The starting design is an antibody Fv modelled against pyridoxamine 5'-phosphate oxidase from Actinomycetes. It sits across a patch of helices, loops and strands, mainly through CDR-H1, CDR-H3 and CDR-L1.

Target sequence: MSARTGATSSTAPDPVLPSAEVTRAQAEASALEFLRTEAGFAQVTTLDRQGYPVTRSMTVFPATDWTIALVQRATHRRLAQWRAVPRTLVTWVGDPAPGMTNERPHVFDLGRLPSRVVAVRGDAEFMDDDWTVRTYRQHLDEQRAAGHTEAPVRTDDQVRDELVGVLIRPVRVRLEGFGHGPQSFDWTVT

Starting design: VH: EVQLVESGGGLVQPGGSLRLSCAASGFKFDIFYMNWVRQAPGKGLEWVGQIRIKDDSYTTHYAESVKGRFTISRDDSKNSLYLQMNSLKTEDTAVYYCAREKPATPRGFDYWGQGTTVTVSS VL: DIVMTQTPLSLSVTPGQPASISCKSSQSVVGNPNYRALNWVLQKPGQSPQRLIYEISNRASGVPDRFSGSGSGTDFTLKISRVEAEDVGVYYCMQNYNGYTFGQGTKLEIK

Binder residues carry H: or L: for the heavy or light chain, target residues have no prefix, and numbering is sequential along each chain. CDR-H1 lies against Thr75, Asp161 and Glu162, CDR-H3 reaches Ala74, Arg83 and Asp129, and CDR-L1 meets Arg83 and the strand from Ala124 to Phe126. Every structure and binding effect here is computed, with nothing measured by experiment.

## L:Asn34→Phe

In CDR-L1, L:Asn34 hydrogen-bonds to Arg83 and to the backbone of Ala124 and Phe126. Would you agree that phenylalanine here makes a better binder?

The prediction disagrees: it binds far worse, and the starting design stays. The model cannot place this variant reliably, so its contacts are unknown. The ring may be too large to fit against the strand.

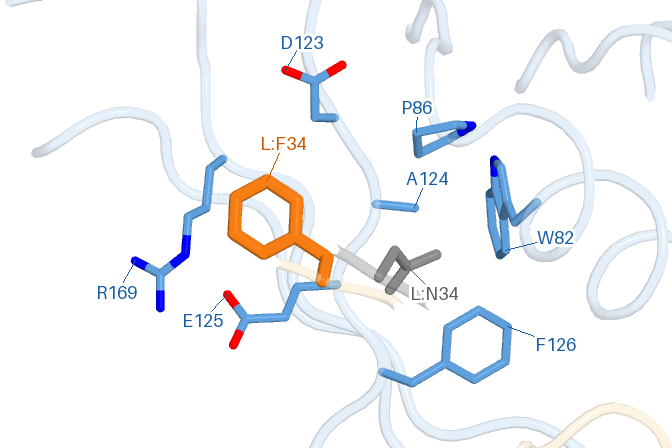
L:Asn34→Phe near Trp82, Ala124 and Phe126, with the old side chain gray, the new one orange and target residues blue. The close-ups each come from a single predicted structure, whose polar contacts are dashed; a bond that most other predictions lack is treated as absent in the text.

## H:Lys102→Phe

H:Lys102 in CDR-H3 rests against Ala74 and hydrogen-bonds to the backbone of Arg160 and Leu163. Does phenylalanine make the binder less sticky?

Yes, it is predicted to be less sticky, so lysine stays. The ring touches Ala74 and Val164 but cannot donate hydrogen bonds to backbone carbonyls, which probably costs more than the packing returns.

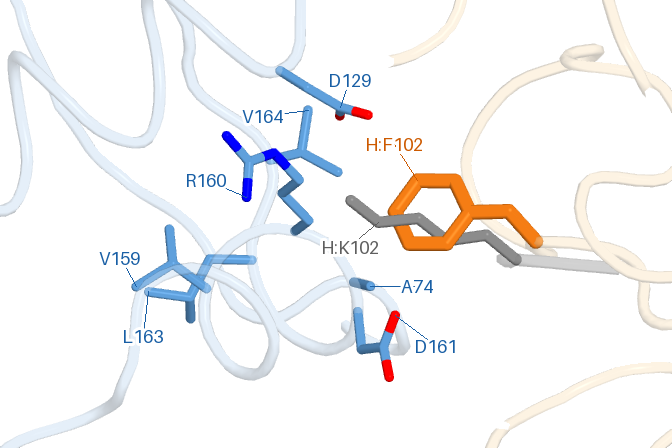
H:Lys102→Phe beside Ala74, Arg160, Leu163 and Val164.

## H:Ala104→Asn

H:Ala104, also in CDR-H3, touches Leu79, and its backbone hydrogen-bonds to Arg83. How does asparagine change binding?

It boosts predicted binding and is carried forward. Asparagine keeps the Leu79 contact and trades the Arg83 bond for one to the backbone of Ala74. A small amide seems to suit this loop's available backbone groups.

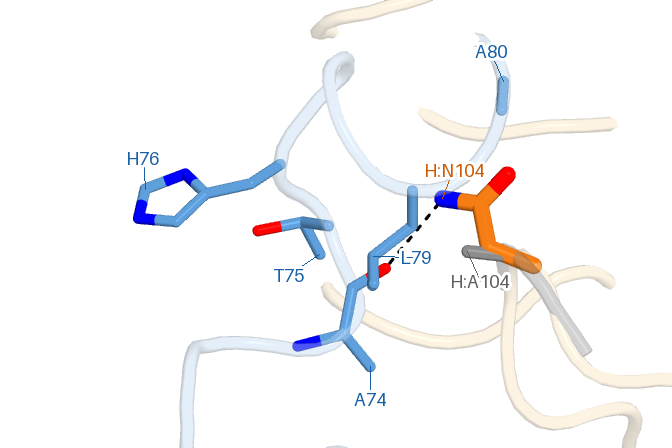
H:Ala104→Asn beside Ala74, His76 and Leu79.

## H:Arg100→Tyr with L:Tyr54→Leu

H:Arg100 in CDR-H3 forms a salt bridge with Asp161, while the framework residue L:Tyr54 now only grazes Asp128 and Asp129. Is the double variant better or worse than the best design so far?

Far worse, by prediction, and neither change is kept. Tyrosine only brushes Asp161, leucine finds no lasting contact, and H:Arg107 loses its bond to the Met127 backbone. The missing salt bridge is a plausible cause, but neither change is tested alone.

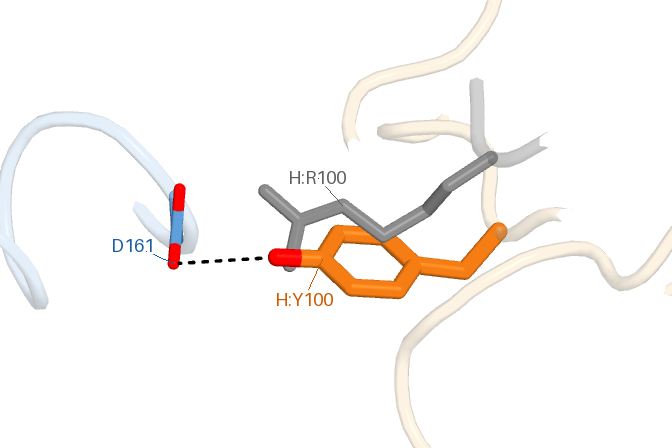
H:Arg100→Tyr beside Asp161.

## L:Asn98→Gln

L:Asn98 in CDR-L3 has no persistent contact with the target. Suppose someone claims that glutamine binds better: do you agree?

The two are predicted to be about equal, so asparagine stays. Glutamine makes no lasting contact either, which probably explains the tie.

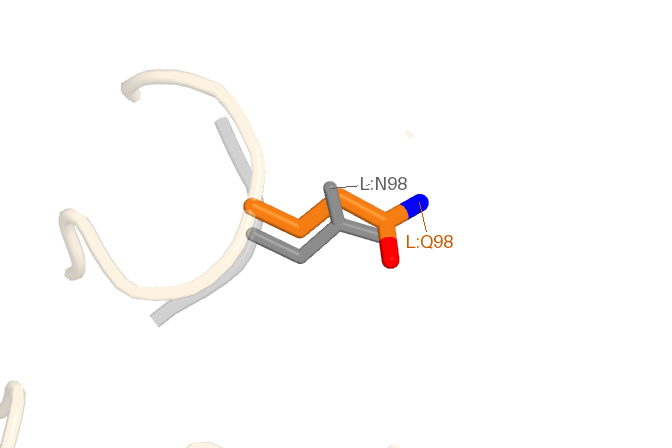
L:Asn98→Gln, with no target residue close enough to draw.

## H:Asn104→Phe with L:Pro33→Trp

H:Asn104 bonds to the Ala74 backbone and touches Leu79, while L:Pro33 in CDR-L1 leans on Pro86. Is the binder less sticky with these two aromatics?

Yes, its computed binding falls, and both are dropped. Phenylalanine touches Thr75, Leu79 and Ala80, and tryptophan still meets Pro86, but the Ala74 bond disappears, as does the packing of H:Pro103 there. Either ring may be displacing its loop.

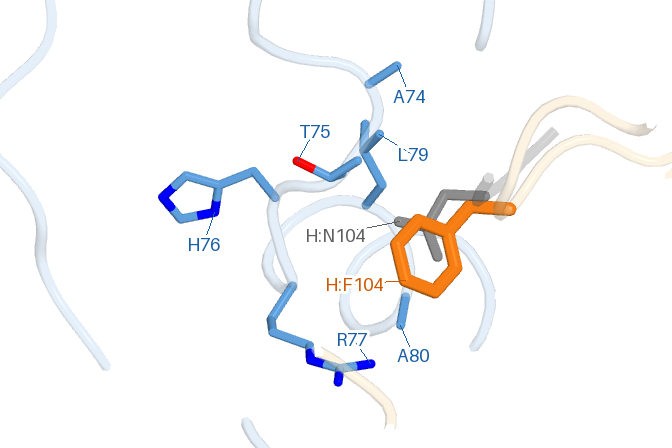
H:Asn104→Phe beside Ala74, Thr75, Leu79 and Ala80.

## L:Tyr35→Asn

L:Tyr35 in CDR-L1 lies against Arg83 and hydrogen-bonds to it. What does asparagine do to binding?

It strengthens predicted binding and is kept. Both interactions with Arg83 survive, and CDR-H3 gains contacts with Thr75, Ala80 and Phe126, although L:Pro33 leaves Pro86. The shorter side chain may let the neighbouring loop settle closer.

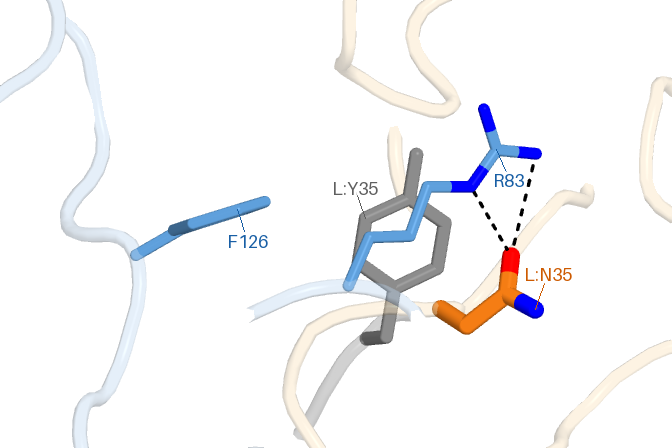
L:Tyr35→Asn beside Arg83 and Phe126.

## H:Phe27→Arg with L:Asn34→Ala

H:Phe27 in CDR-H1 hardly reaches Asp161, while L:Asn34 now bonds to the backbone of Trp82, Ala124 and Phe126. Does this pair of changes leave binding better or worse?

Better, in the prediction, and both are carried forward. Arginine forms salt bridges with Asp157 and Asp161. Alanine gives up the hydrogen bonds but nestles against Trp82 and Phe126, while the H:Thr105 backbone gains a bond to Arg83. Charge pairing, a closer fit or both could be responsible.

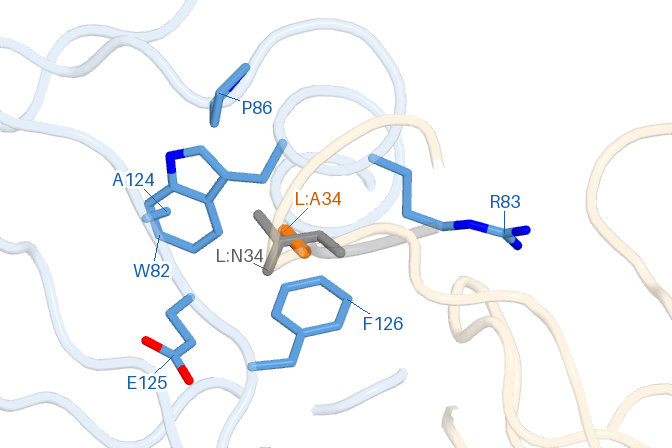
L:Asn34→Ala beside Trp82, Ala124 and Phe126.

## H:Ile53→Val with L:Ala34→Ser

H:Ile53 in CDR-H2 touches Thr75, and L:Ala34 touches Trp82 and Phe126. Is it fair to claim that valine and serine make a better binder?

No, predicted binding is about equal, and neither is kept. Serine preserves the packing and adds a bond to the Ala124 backbone, while valine falls short of Thr75. The effects may cancel, or both may be small.

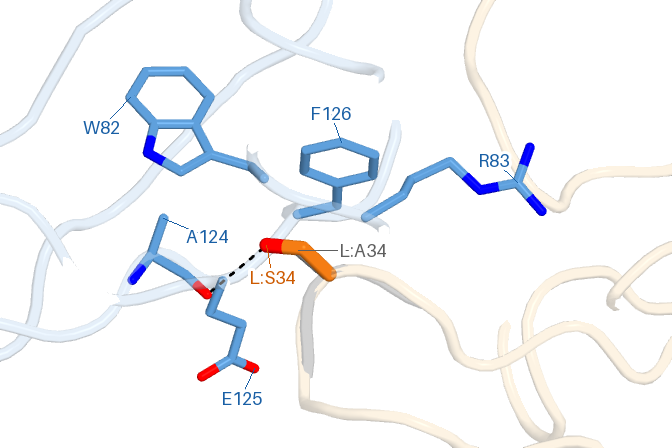
L:Ala34→Ser beside Trp82, Ala124 and Phe126.

## H:Thr105→Asp

H:Thr105 in CDR-H3 uses its backbone to hydrogen-bond to Arg83. Does aspartate make the binder less sticky?

Yes, far less in the model, so threonine stays. A salt bridge with Arg83 replaces that bond, but H:Lys102 loses a salt bridge with Asp129, the loop loses packing against Leu79 and Phe126, and H:Arg107 comes near the like-charged Arg83. One new charge pair apparently unsettles much of the loop.

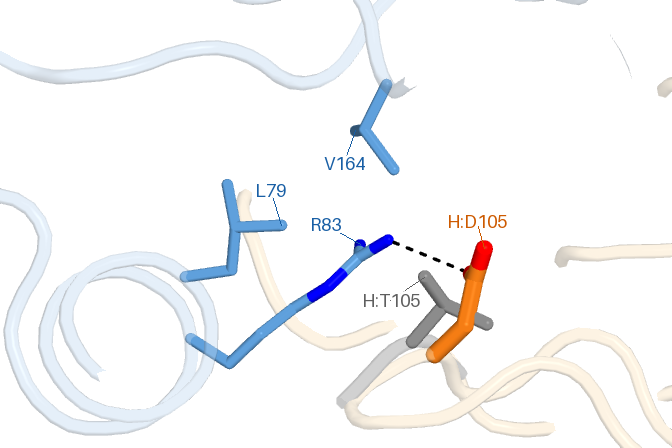
H:Thr105→Asp beside Leu79, Arg83 and Val164.

## L:Ala37→Ile

L:Ala37 in CDR-L1 only skims Arg83. How does isoleucine affect binding?

It erodes predicted binding, and alanine stays. Isoleucine makes no more of Arg83, while H:Asn104 swaps its Ala80 contact for a bond to the Thr75 backbone. These contacts do not clearly explain the loss.

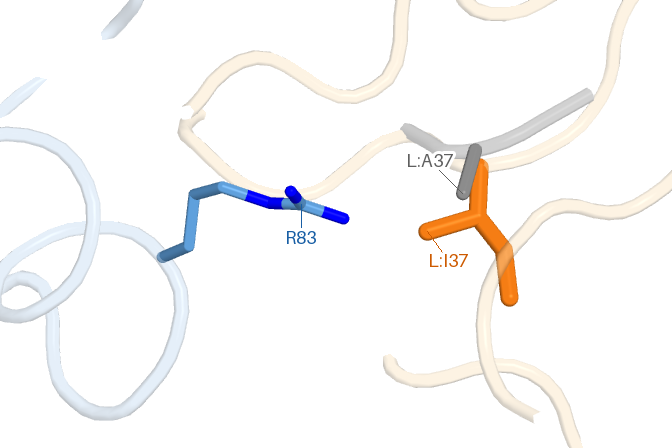
L:Ala37→Ile beside Arg83.

## H:Arg27→Val

H:Arg27 forms salt bridges with Asp157 and Asp161. Is binding better or worse with valine?

Neither; predicted binding looks about equal, and arginine stays. Valine has no lasting target contact, so those bridges seem to add little, perhaps because water competes for the charges. This suggests that L:Asn34→Ala supplied most of the earlier paired gain.

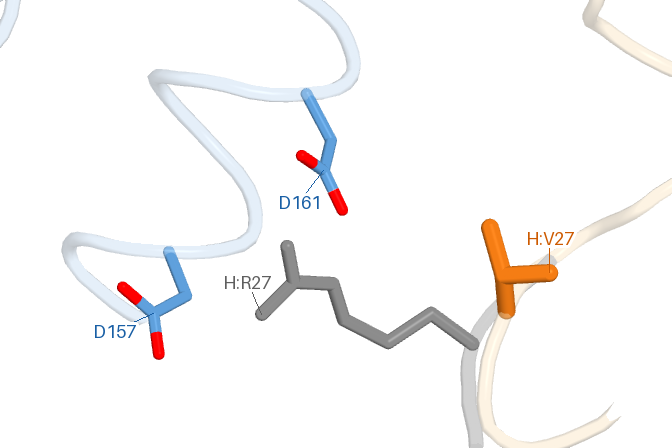
H:Arg27→Val beside Asp157 and Asp161.

## L:Asn35→Phe

L:Asn35 lies against Arg83 and hydrogen-bonds to both its side chain and its backbone. Would you agree that phenylalanine improves on it?

The model disagrees: binding is far worse, and asparagine stays. The ring still touches Arg83 but makes neither bond, and H:Thr105 loses its own bond there too. Since tyrosine also trails asparagine, both size and polarity probably matter.

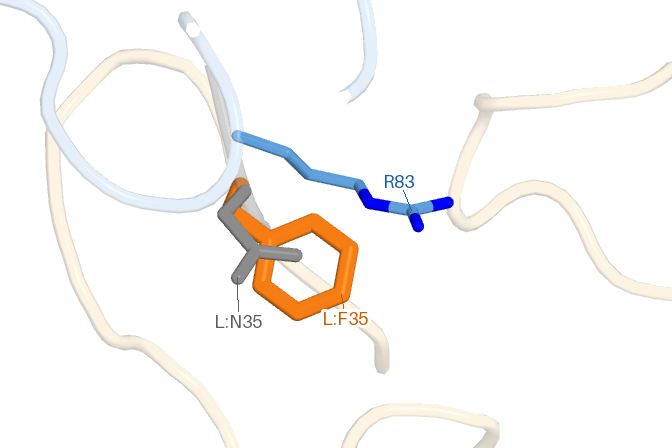
L:Asn35→Phe beside Arg83.

## H:Arg27→Phe with L:Asn58→Tyr

H:Arg27 pairs with Asp157 and Asp161, and L:Asn58 in CDR-L2 touches Asp128. Do these changes make the binder less sticky?

No, it is predicted to be about as sticky, and neither is kept. Phenylalanine loses the salt bridges, while tyrosine lies along Phe126, Met127 and Asp128 and bonds to the Phe126 backbone. The wider contact may be worth little, or may offset a small loss.

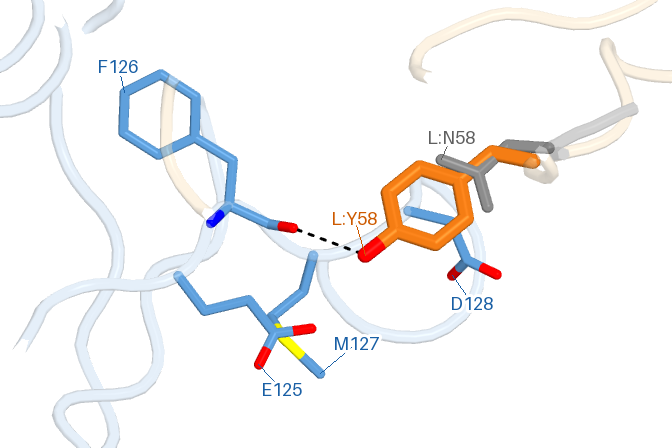
L:Asn58→Tyr beside Phe126, Met127 and Asp128.

## H:Arg27→Phe with L:Asn58→Phe

Again H:Arg27 starts at Asp157 and Asp161, and L:Asn58 at Asp128. Is phenylalanine at both positions better or worse than the best design so far?

Neither, by prediction, so the design is unchanged. H:Phe27 just brushes Asp161, and L:Phe58 touches Met127 and Asp128 without bonding to Phe126. Both positions appear tolerant.

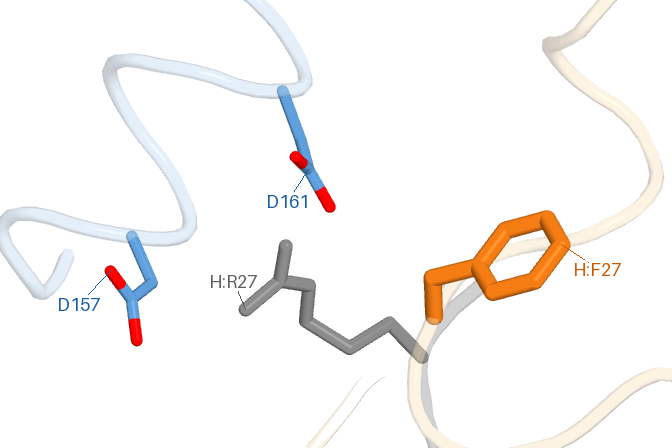
H:Arg27→Phe beside Asp157 and Asp161.

## What this target wants

The best design overall carries H:Phe27→Arg, H:Ala104→Asn, L:Asn34→Ala and L:Tyr35→Asn. It is predicted to bind far better than the start, with a confidently modelled interface.

Final design: VH: EVQLVESGGGLVQPGGSLRLSCAASGRKFDIFYMNWVRQAPGKGLEWVGQIRIKDDSYTTHYAESVKGRFTISRDDSKNSLYLQMNSLKTEDTAVYYCAREKPNTPRGFDYWGQGTTVTVSS VL: DIVMTQTPLSLSVTPGQPASISCKSSQSVVGNPANRALNWVLQKPGQSPQRLIYEISNRASGVPDRFSGSGSGTDFTLKISRVEAEDVGVYYCMQNYNGYTFGQGTKLEIK

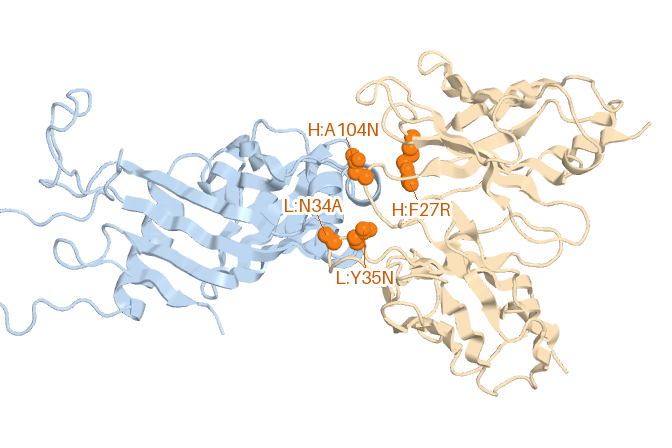
The whole final complex, with the target pale blue, the binder pale orange and side chains that differ from the start as orange spheres.

The predictions favor an interface carried by CDR-H3 and CDR-L1, fitted closely around Ala74, Arg83 and Phe126. They prefer side chains that hydrogen-bond to the target's backbone: lysine at H:102 and asparagine at H:104 and L:35. At L:34 they favor a small residue, alanine or perhaps serine, against Trp82 and Phe126. They also support keeping H:Thr105, L:Ala37 and, less certainly, the salt bridge from H:Arg100 to Asp161.

Positions H:27, L:58 and L:98 appear to accept the alternatives tried. The predictions argue against phenylalanine at H:102, L:34 or L:35, paired aromatics at H:104 and L:33, and aspartate at H:105, where a new salt bridge comes with the loss of neighbouring contacts.